# A helical minibinder against a Thiolapillus metallo-hydrolase

We began with a 63-residue minibinder, two helices joined by a short loop, lying along a mostly helical surface of an MBL fold metallo-hydrolase from Thiolapillus sp. Every structure and outcome here was predicted by computation, and none was tested in the laboratory.

Target: MFPLLLMLLSGVAQALENGNGLRLQKMSEQVYAVVGPYGGRTPQNLGNNATFGFVVTDEGVVLIDSGGTYQGAEAIDRLIKQVTDKPVKYVLNSGGQDHRWLGNGYFKERGARVIASEAVVADQHKRLQDQMFMLGNQVGEKEIVGTEPVYADETFTDSMRFILGSTVFELQRVGPAHTPGDSLVWLPRKKIVFTGDVVFVGRIPGVLAHSNSKGWINAFDAMASLKPKVIVPGHGPVTDLAQARKDTRDYLVPVYKCQVIEIQLKNRKKTMRNPVQDGTIMI

Starting design: SKITKKIEKEIEKELKEAKEALRKFKKFEKKQYSTKQSEKIIKRLRRAIKELEELLKIVKKIQ

A model of the two together, with the target as the first chain:
């Protein structure tokens, strides 16, 4: 009890105090999560208020989500370089939120190829101006220097499979969910899934105006059907299916129910007839 | 009438579901960080419950 509690408190305090709030979470010699802070985007975290992942192969590194800014990507790369000298060969964008893709340029300049679903790319184009404006305000003009839109070199509609070294990557679009293009990255032999914003752990999921709560529940269930042993979420630490369901799906269900109830009430209020005569109730 | 009783039962079901959703939200908030989003959803559920209760009164009154 004492070492675990002390380590958790100490780790969070040191991360906020000593840099950009990123920490490594090792799952194997090949598979890592980069866990960022829970809060909003700030000058200190460089827009990296999310969880990222990377996989080390004999033929290079695959990065799942590239950070929120050019300097944010540089901070992620420093953690990768603590583990391996191998270059990032691929960047996979799991969604259209700024922290998923606005670091792409840093890695592209260094030889990486960017892969995303068509829906992610469409979402990135649609929301670019709003995301850059938000980052300028919340992160700061100096901190976002070098941040430019860099879109995928290769796209897929629904799914894609590729191999780097001896590692298989299966990509699947499961959005609309948190955002229109939300995609999973599945490592079938290791039973590890990177979910992006399909899963939030340790905080309330951000249900935004462009989120689709029913689609998000369906996306979660598609992820669960893979029967993952390990989940790398979009926010929070590496987790399992039971915790992911508790923190994400169990929240989304009553959110969706609230929306359904409000629609049902609106429909009843539209009824303008005498309820005794035709069974219609007027409000 | 049969129609009015059917509408009453539908409203009672919706009211039960809204109260359960509110209960789940309040329980969830005690375990995790609260946000302005969550506060807004709680307010929306309370409003819906109040409106369903008023509708139920109206339907019962006209039987």
């Amino acid at each position: 009890m004492f070492p675990l509690l002390l380590m958790l408190l100490s780790g969070v305090a040191q991360a906020l105090e000593n840099g950009n709030g990123l920490r490594l979470q090792k799952m194997s010699e090949q598979v890592y999560a980069v866990v960022g802070p829970y809060g909003g985007r700030t000058p200190q975290n460089l827009g990296n208020n999310a969880t990222f992942g990377f996989v080390v192969t004999d033929e290079g590194v695959v990065l799942i989500d590239s950070g929120g800014t050019y300097q944010g990507a540089e901070a992620i790369d420093r953690l990768i370089k603590q583990v391996t000298d191998k270059p990032v060969k691929y960047v996979l964008n799991s969604g259209g939120q700024d922290h998923r893709w606005l670091g792409n340029g840093y890695f592209k300049e260094r030889g990486a190829r960017v892969i995303a679903s068509e829906a992610v790319v469409a979402d990135q184009h649609k929301r670019l101006q709003d995301q850059m404006f938000m980052l300028g305000n919340q992160v700061g003009e100096k901190e976002i220097v070098g941040t430019e839109p860099v879109y995928a070199d290769e796209t897929f509609t629904d799914s894609m499979r590729f191999i780097l070294g001896s590692t298989v990557f299966e990509l699947q679009r499961v959005g609309p969910a948190h955002t229109p293009g939300d995609s999973l990255v599945w490592l079938p032999r290791k039973k590890i899934v990177f979910t992006g914003d399909v899963v939030f752990v340790g905080r309330i999921p951000g249900v935004l105006a462009h989120s689709n709560s029913k689609g998000w529940i369906n996306a979660f269930d598609a992820m669960a059907s893979l029967k993952p042993k390990v989940i790398v979420p979009g926010h929070g630490p590496v987790t399992d299916l039971a915790q992911a369901r508790k923190d994400t799906r169990d929240y989304l269900v009553p959110v969706y129910k609230c929306q359904v109830i409000e629609i049902q009430l609106k429909n009843r209020k539209k009824t303008m007839r005498n309820p005794v005569q035709d069974g219609t109730i007027m409000i | 009438s049969k129609i009015t009783k059917k509408i009453e039962k539908e409203i009672e079901k919706e009211l039960k579901e809204a109260k359960e959703a509110l209960r789940k939200f309040k329980k969830f908030e005690k375990k995790q960080y609260s946000t302005k989003q969550s506060e807004k959803i709680i307010k929306r559920l309370r409003r819906a419950i109040k409106e369903l209760e008023e509708l139920l009164k109206i339907v019962k009154k006209i039987q």

The binder's Phe25, Phe28, Ile41 and Leu45 covered a largely nonpolar patch formed by the target's Tyr251, Pro254, Val255 and Cys258. Salt bridges tied the binder to the target's Lys257, Glu262, Arg268 and Lys269, while the binder's loop reached target Ile204. Each step mutated the template, meaning the best design so far, and was judged against it.

## The central patch

The first step, p.Glu17Phe/p.Ala18Tyr/p.Phe25Met, was strongly disfavored by the calculation. Binder Glu17 had paired with target Lys257, Ala18 had rested against target Ile261, and Phe25 had covered the patch. The mutant could not be placed reliably on the target, so its contacts were unknown. Two new rings may have crowded the first helix's binding face.

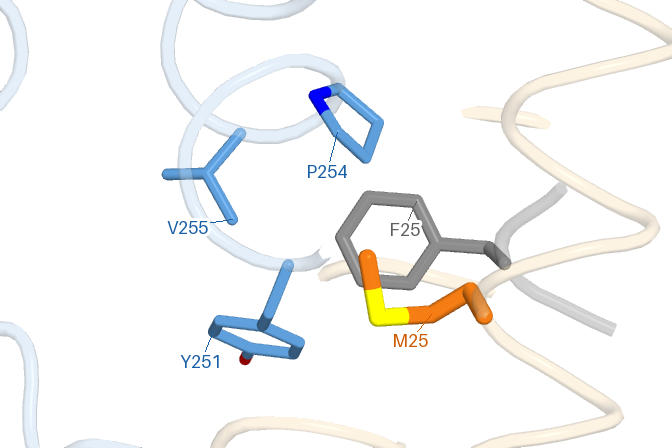
Binder p.Phe25Met with target Tyr251, Pro254 and Val255, showing the old side chain in gray, the new one in orange and the target in blue. Each close-up shows one of several predicted models, with close polar atoms joined by dashes; a bond that most other predictions lack is treated as absent in the text.

Next, p.Ile3Ser/p.Phe25Trp/p.Leu52Val scored far below the template. Binder position 3 had no stable contact in either form, and Trp25 kept phenylalanine's partners. The shorter Val52 only grazed target Leu265 and Ile261, and binder Ile41 and Arg44 left target Cys258. This suggested a looser second helix, without singling out a mutation.

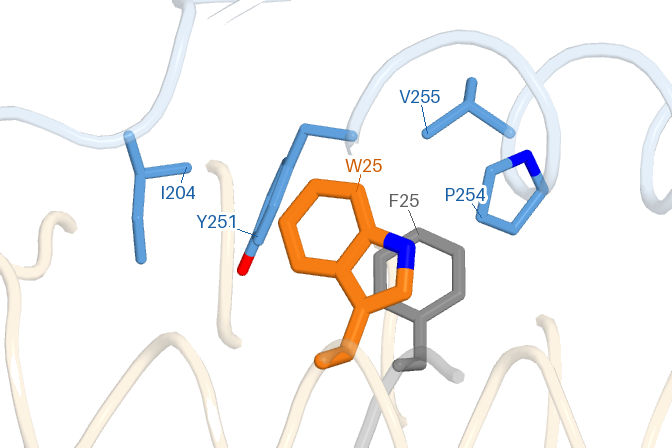
Binder p.Phe25Trp with target Ile204, Tyr251, Pro254 and Val255.

With p.Leu45Met, the design scored level with the template and was set aside. Methionine met target Cys258 as leucine had, so either nonpolar chain seemed acceptable there.

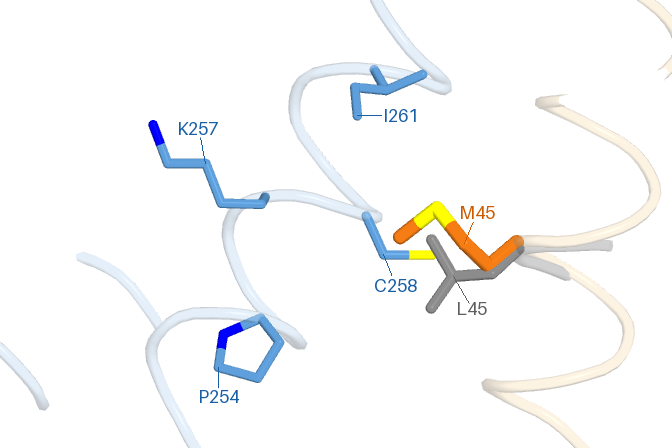
Binder p.Leu45Met with target Pro254, Lys257, Cys258 and Ile261.

The combination p.Ala18Asn/p.Phe25Val/p.Phe28Trp was predicted to bind much worse. The polar Asn18 made only faint contact with target Cys258 and Ile261, and Val25 retained just target Tyr251. Trp28 exchanged target Asp247 and Tyr251 for Ile204. All three positions had shifted their contacts, so the cost could not be apportioned.

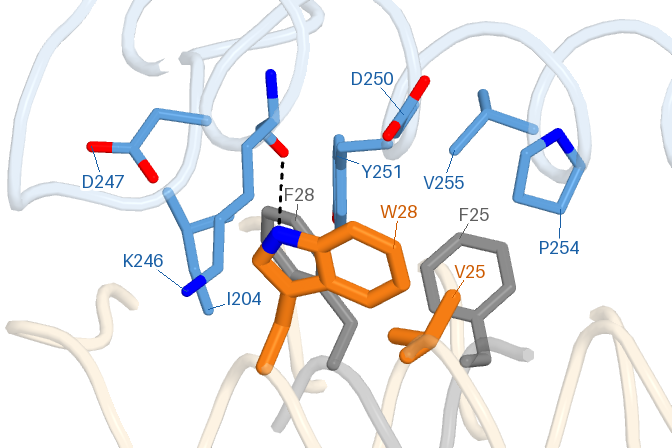
Binder p.Phe28Trp/p.Phe25Val with target Ile204, Lys246, Asp247, Asp250, Tyr251, Pro254 and Val255.

## The binder's two ends

Near the C-terminus, p.Ile62Phe was neutral in the calculation and was not kept. The ring reached target Ile283, where isoleucine had lacked a regular partner, but binder Ala21 lost target Lys257. An extra peripheral contact brought no net benefit.

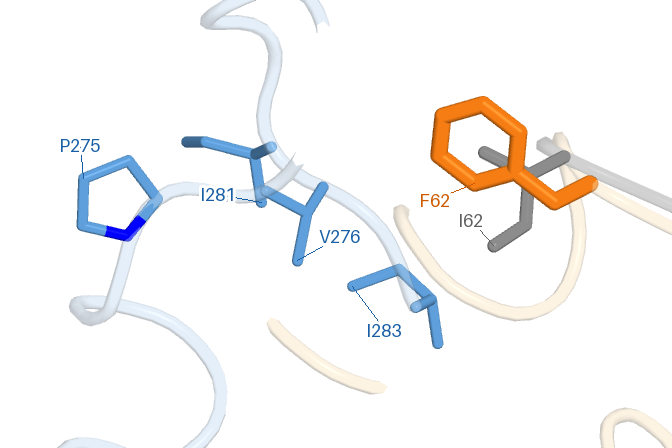
Binder p.Ile62Phe with target Pro275, Val276, Ile281 and Ile283.

Toward the N-terminus, p.Glu10Leu was predicted to stabilize the complex and became the template. Glutamate had formed a salt bridge with target Arg268, whereas leucine merely brushed it. Binder Val59 gained target Met272, and binder Gln32 lost its hydrogen bond to target Asp247. These contacts did not readily explain the gain. Perhaps the bridge was dispensable because binder Glu14 also paired with Arg268, and leucine suits a helix well.

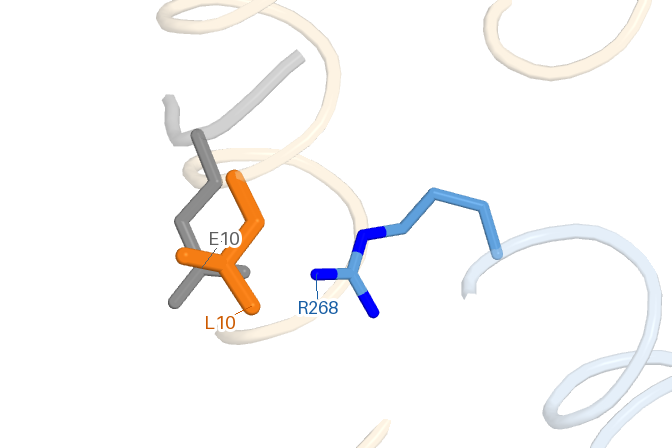
Binder p.Glu10Leu with target Arg268.

## Along the target's helical face

The step p.Ala21Leu/p.Ser34Arg/p.Glu51His scored below the new template. Leu21 extended alanine's contact with target Lys257 to Pro254 and Cys258. However, Arg34 gave up serine's hydrogen bond to target Arg203 and its contact with Ile204, possibly through charge repulsion. His51 stayed against target Leu265 and Lys269 without the salt bridge. Any of the three could have contributed.

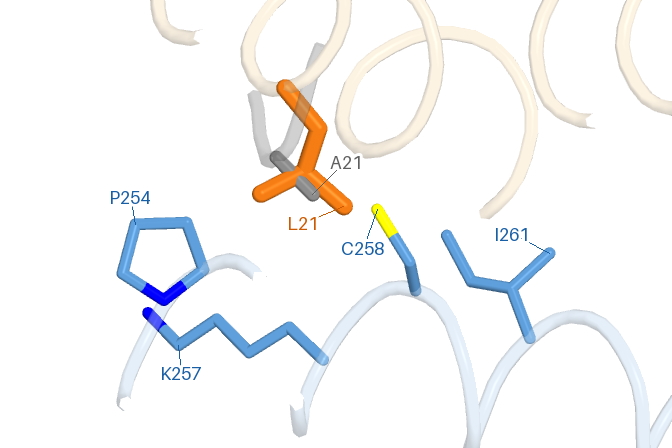
Binder p.Ala21Leu with target Pro254, Lys257, Cys258 and Ile261.

Then p.Ile41Thr/p.Leu55Tyr/p.Val59Tyr was predicted to destabilize the complex severely. Tyr55 broadened leucine's contacts and hydrogen-bonded to the backbone of target Lys269, while position 59 moved from target Met272 to Ile281. Thr41 lost target Val255 and Cys258, hardly reaching Tyr251, and binder Ala18 and Ala21 lost their partners too. Plausibly, bulk at the edge could not make up for a small polar residue in the center.

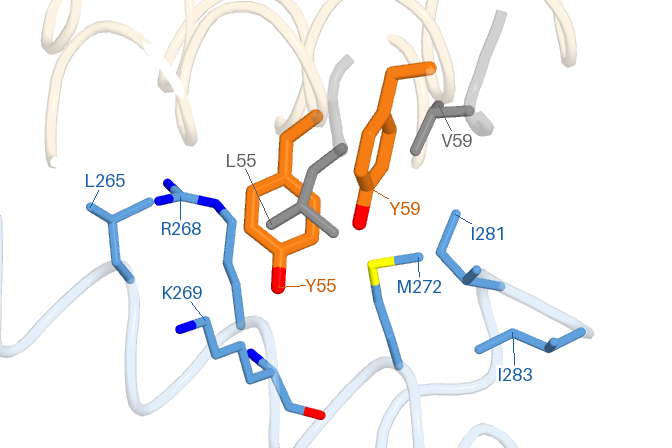
Binder p.Leu55Tyr/p.Val59Tyr with target Leu265, Arg268, Lys269, Met272, Ile281 and Ile283.

On its own, p.Ala21Ser was disfavored by the calculation. The side chain's contact moved from target Lys257 to Pro254. A hydroxyl probably gained little beside a nonpolar proline ring, and serine supports a helix less well than alanine.

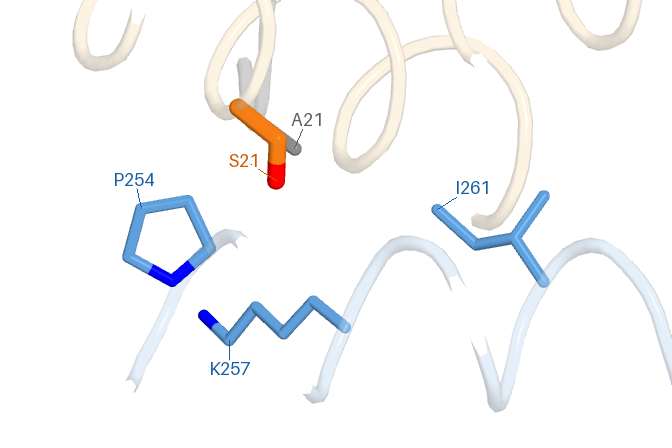
Binder p.Ala21Ser with target Pro254, Lys257 and Ile261.

## The loop and its flanking helices

The triple mutation p.Phe25Ala/p.Gln32Phe/p.Ile62Arg scored above the template and replaced it. Binder Gln32 had only skimmed target Arg203 and Ile204, but Phe32 lay against both, along with Gly202 and Asp247. Ala25 surrendered nearly all of phenylalanine's contacts, while binder Ala21 and Lys24 closed onto target Pro254. Arg62 let go of target Ile281. One reading was that the loop's new ring supplied an anchor while the smaller residue 25 let the helix settle, although neither mutation was tested alone.

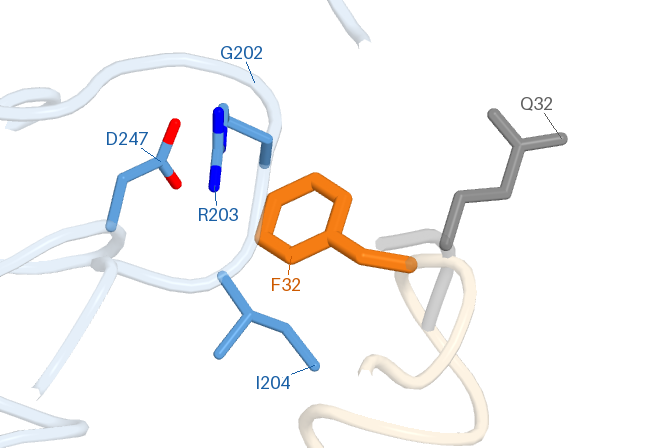
Binder p.Gln32Phe with target Gly202, Arg203, Ile204 and Asp247.

Next door, p.Lys31Arg left predicted binding essentially unchanged, so lysine stayed. Arginine preserved the salt bridge to target Asp247 and added packing and a backbone hydrogen bond with target Lys246. It also approached that lysine's positive charge, which may have canceled the benefit.

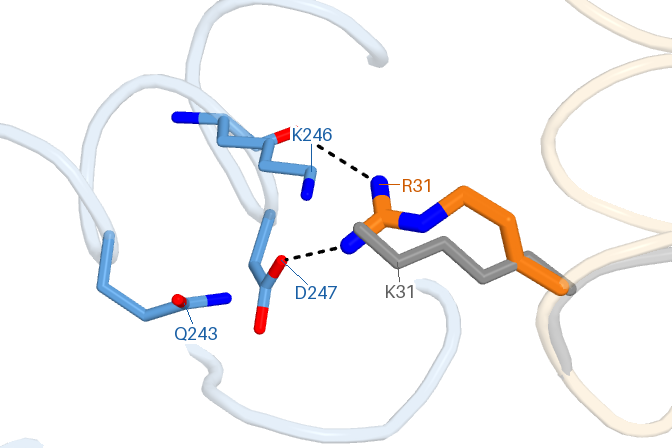
Binder p.Lys31Arg with target Gln243, Lys246 and Asp247.

The calculation favored p.Thr4Leu/p.Ile41Leu/p.Ile58Glu, which became the template. Binder Ile41 had by then been touching only target Val255, and Leu41 reached Tyr251 and Cys258 as well. Position 4 still lacked a steady contact. Previously unengaged, position 58 now met target Met272, as did binder Arg62, which also hydrogen-bonded to its backbone. Both a fuller center and a better seated helix end could have helped.

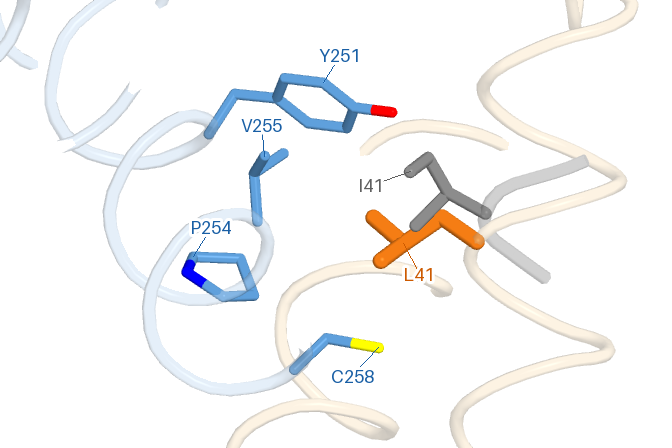
Binder p.Ile41Leu with target Tyr251, Pro254, Val255 and Cys258.

After that, p.Ala18Leu/p.Ala25Gln/p.Phe32Leu was predicted to bind far worse. Leu18 added target Cys258 to Ile261, and Gln25 hydrogen-bonded to target Tyr251. Leu32 kept target Arg203 and reached target Tyr38, but abandoned Gly202, Ile204 and Asp247. Binder Leu10 and Ile11 also left target Arg268. Larger side chains along the first helix, together with the missing ring, may have displaced the binder.

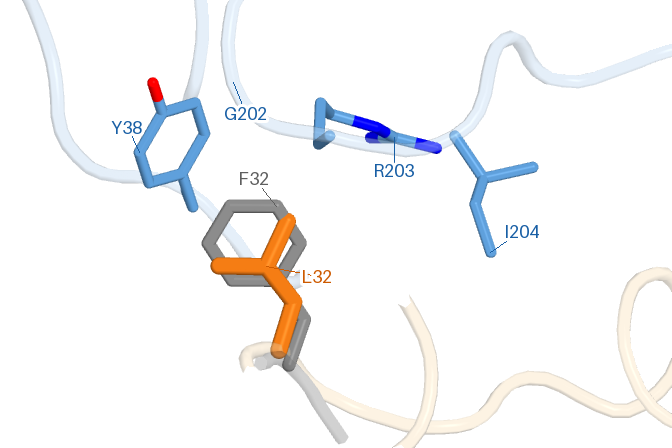
Binder p.Phe32Leu with target Tyr38, Gly202, Arg203 and Ile204, the old binder superimposed on the new pose.

The mutation p.Glu17Thr scored about the same as the template and was not retained. Glutamate had only light contact with target Lys257 and Ile261. Threonine sat more firmly against both, while binder Gln37 lost target Val207, suggesting an even trade.

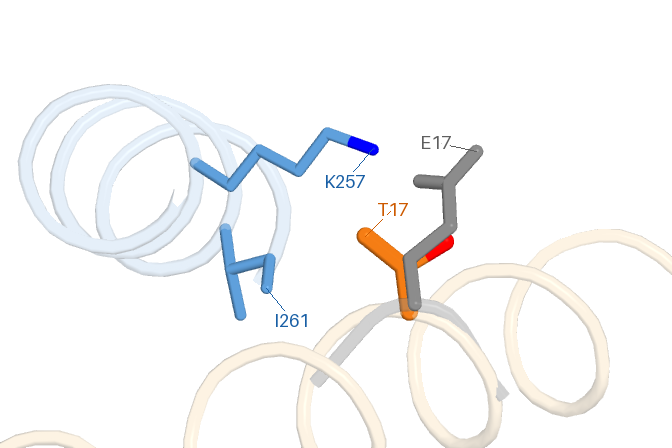
Binder p.Glu17Thr with target Lys257 and Ile261.

## The whole interface

The best design carried p.Thr4Leu/p.Glu10Leu/p.Phe25Ala/p.Gln32Phe/p.Ile41Leu/p.Ile58Glu/p.Ile62Arg. It scored far above the starting design, with a confidently predicted interface.

Final design: SKILKKIEKLIEKELKEAKEALRKAKKFEKKFYSTKQSEKLIKRLRRAIKELEELLKEVKKRQ

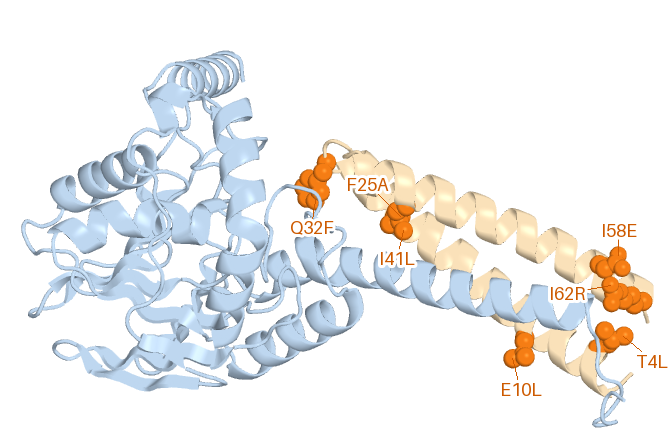
The final complex, with the target in pale blue, the binder in pale orange and the side chains that differ from the start as orange spheres.

So what did this target want? The predictions favored aromatic rings at binder positions 28 and 32, against the surface around target Ile204 and Asp247. They favored leucine at 41 over target Tyr251, Val255 and Cys258, leucine or methionine at 45, and leucine at 52 against target Leu265. Binder positions 18, 21 and 25 were alanines in the best design, with 21 and 25 facing target Pro254 and 18 facing Ile261. Much of this evidence came from combined mutations.

Around that center, the favored design paired binder Glu14, Lys31, Arg44 and Glu51 with target Arg268, Asp247, Glu262 and Lys269, respectively. Leucine was preferred to glutamate at binder position 10, and binder Glu58, Val59 and Arg62 gathered around target Met272.

The predictions argued against serine at binder position 21. More tentatively, they argued against enlarging position 18, putting a small polar residue at 41, or removing the ring at 32. Added contacts alone were a poor guide, since several mutations made new ones without improving predicted binding.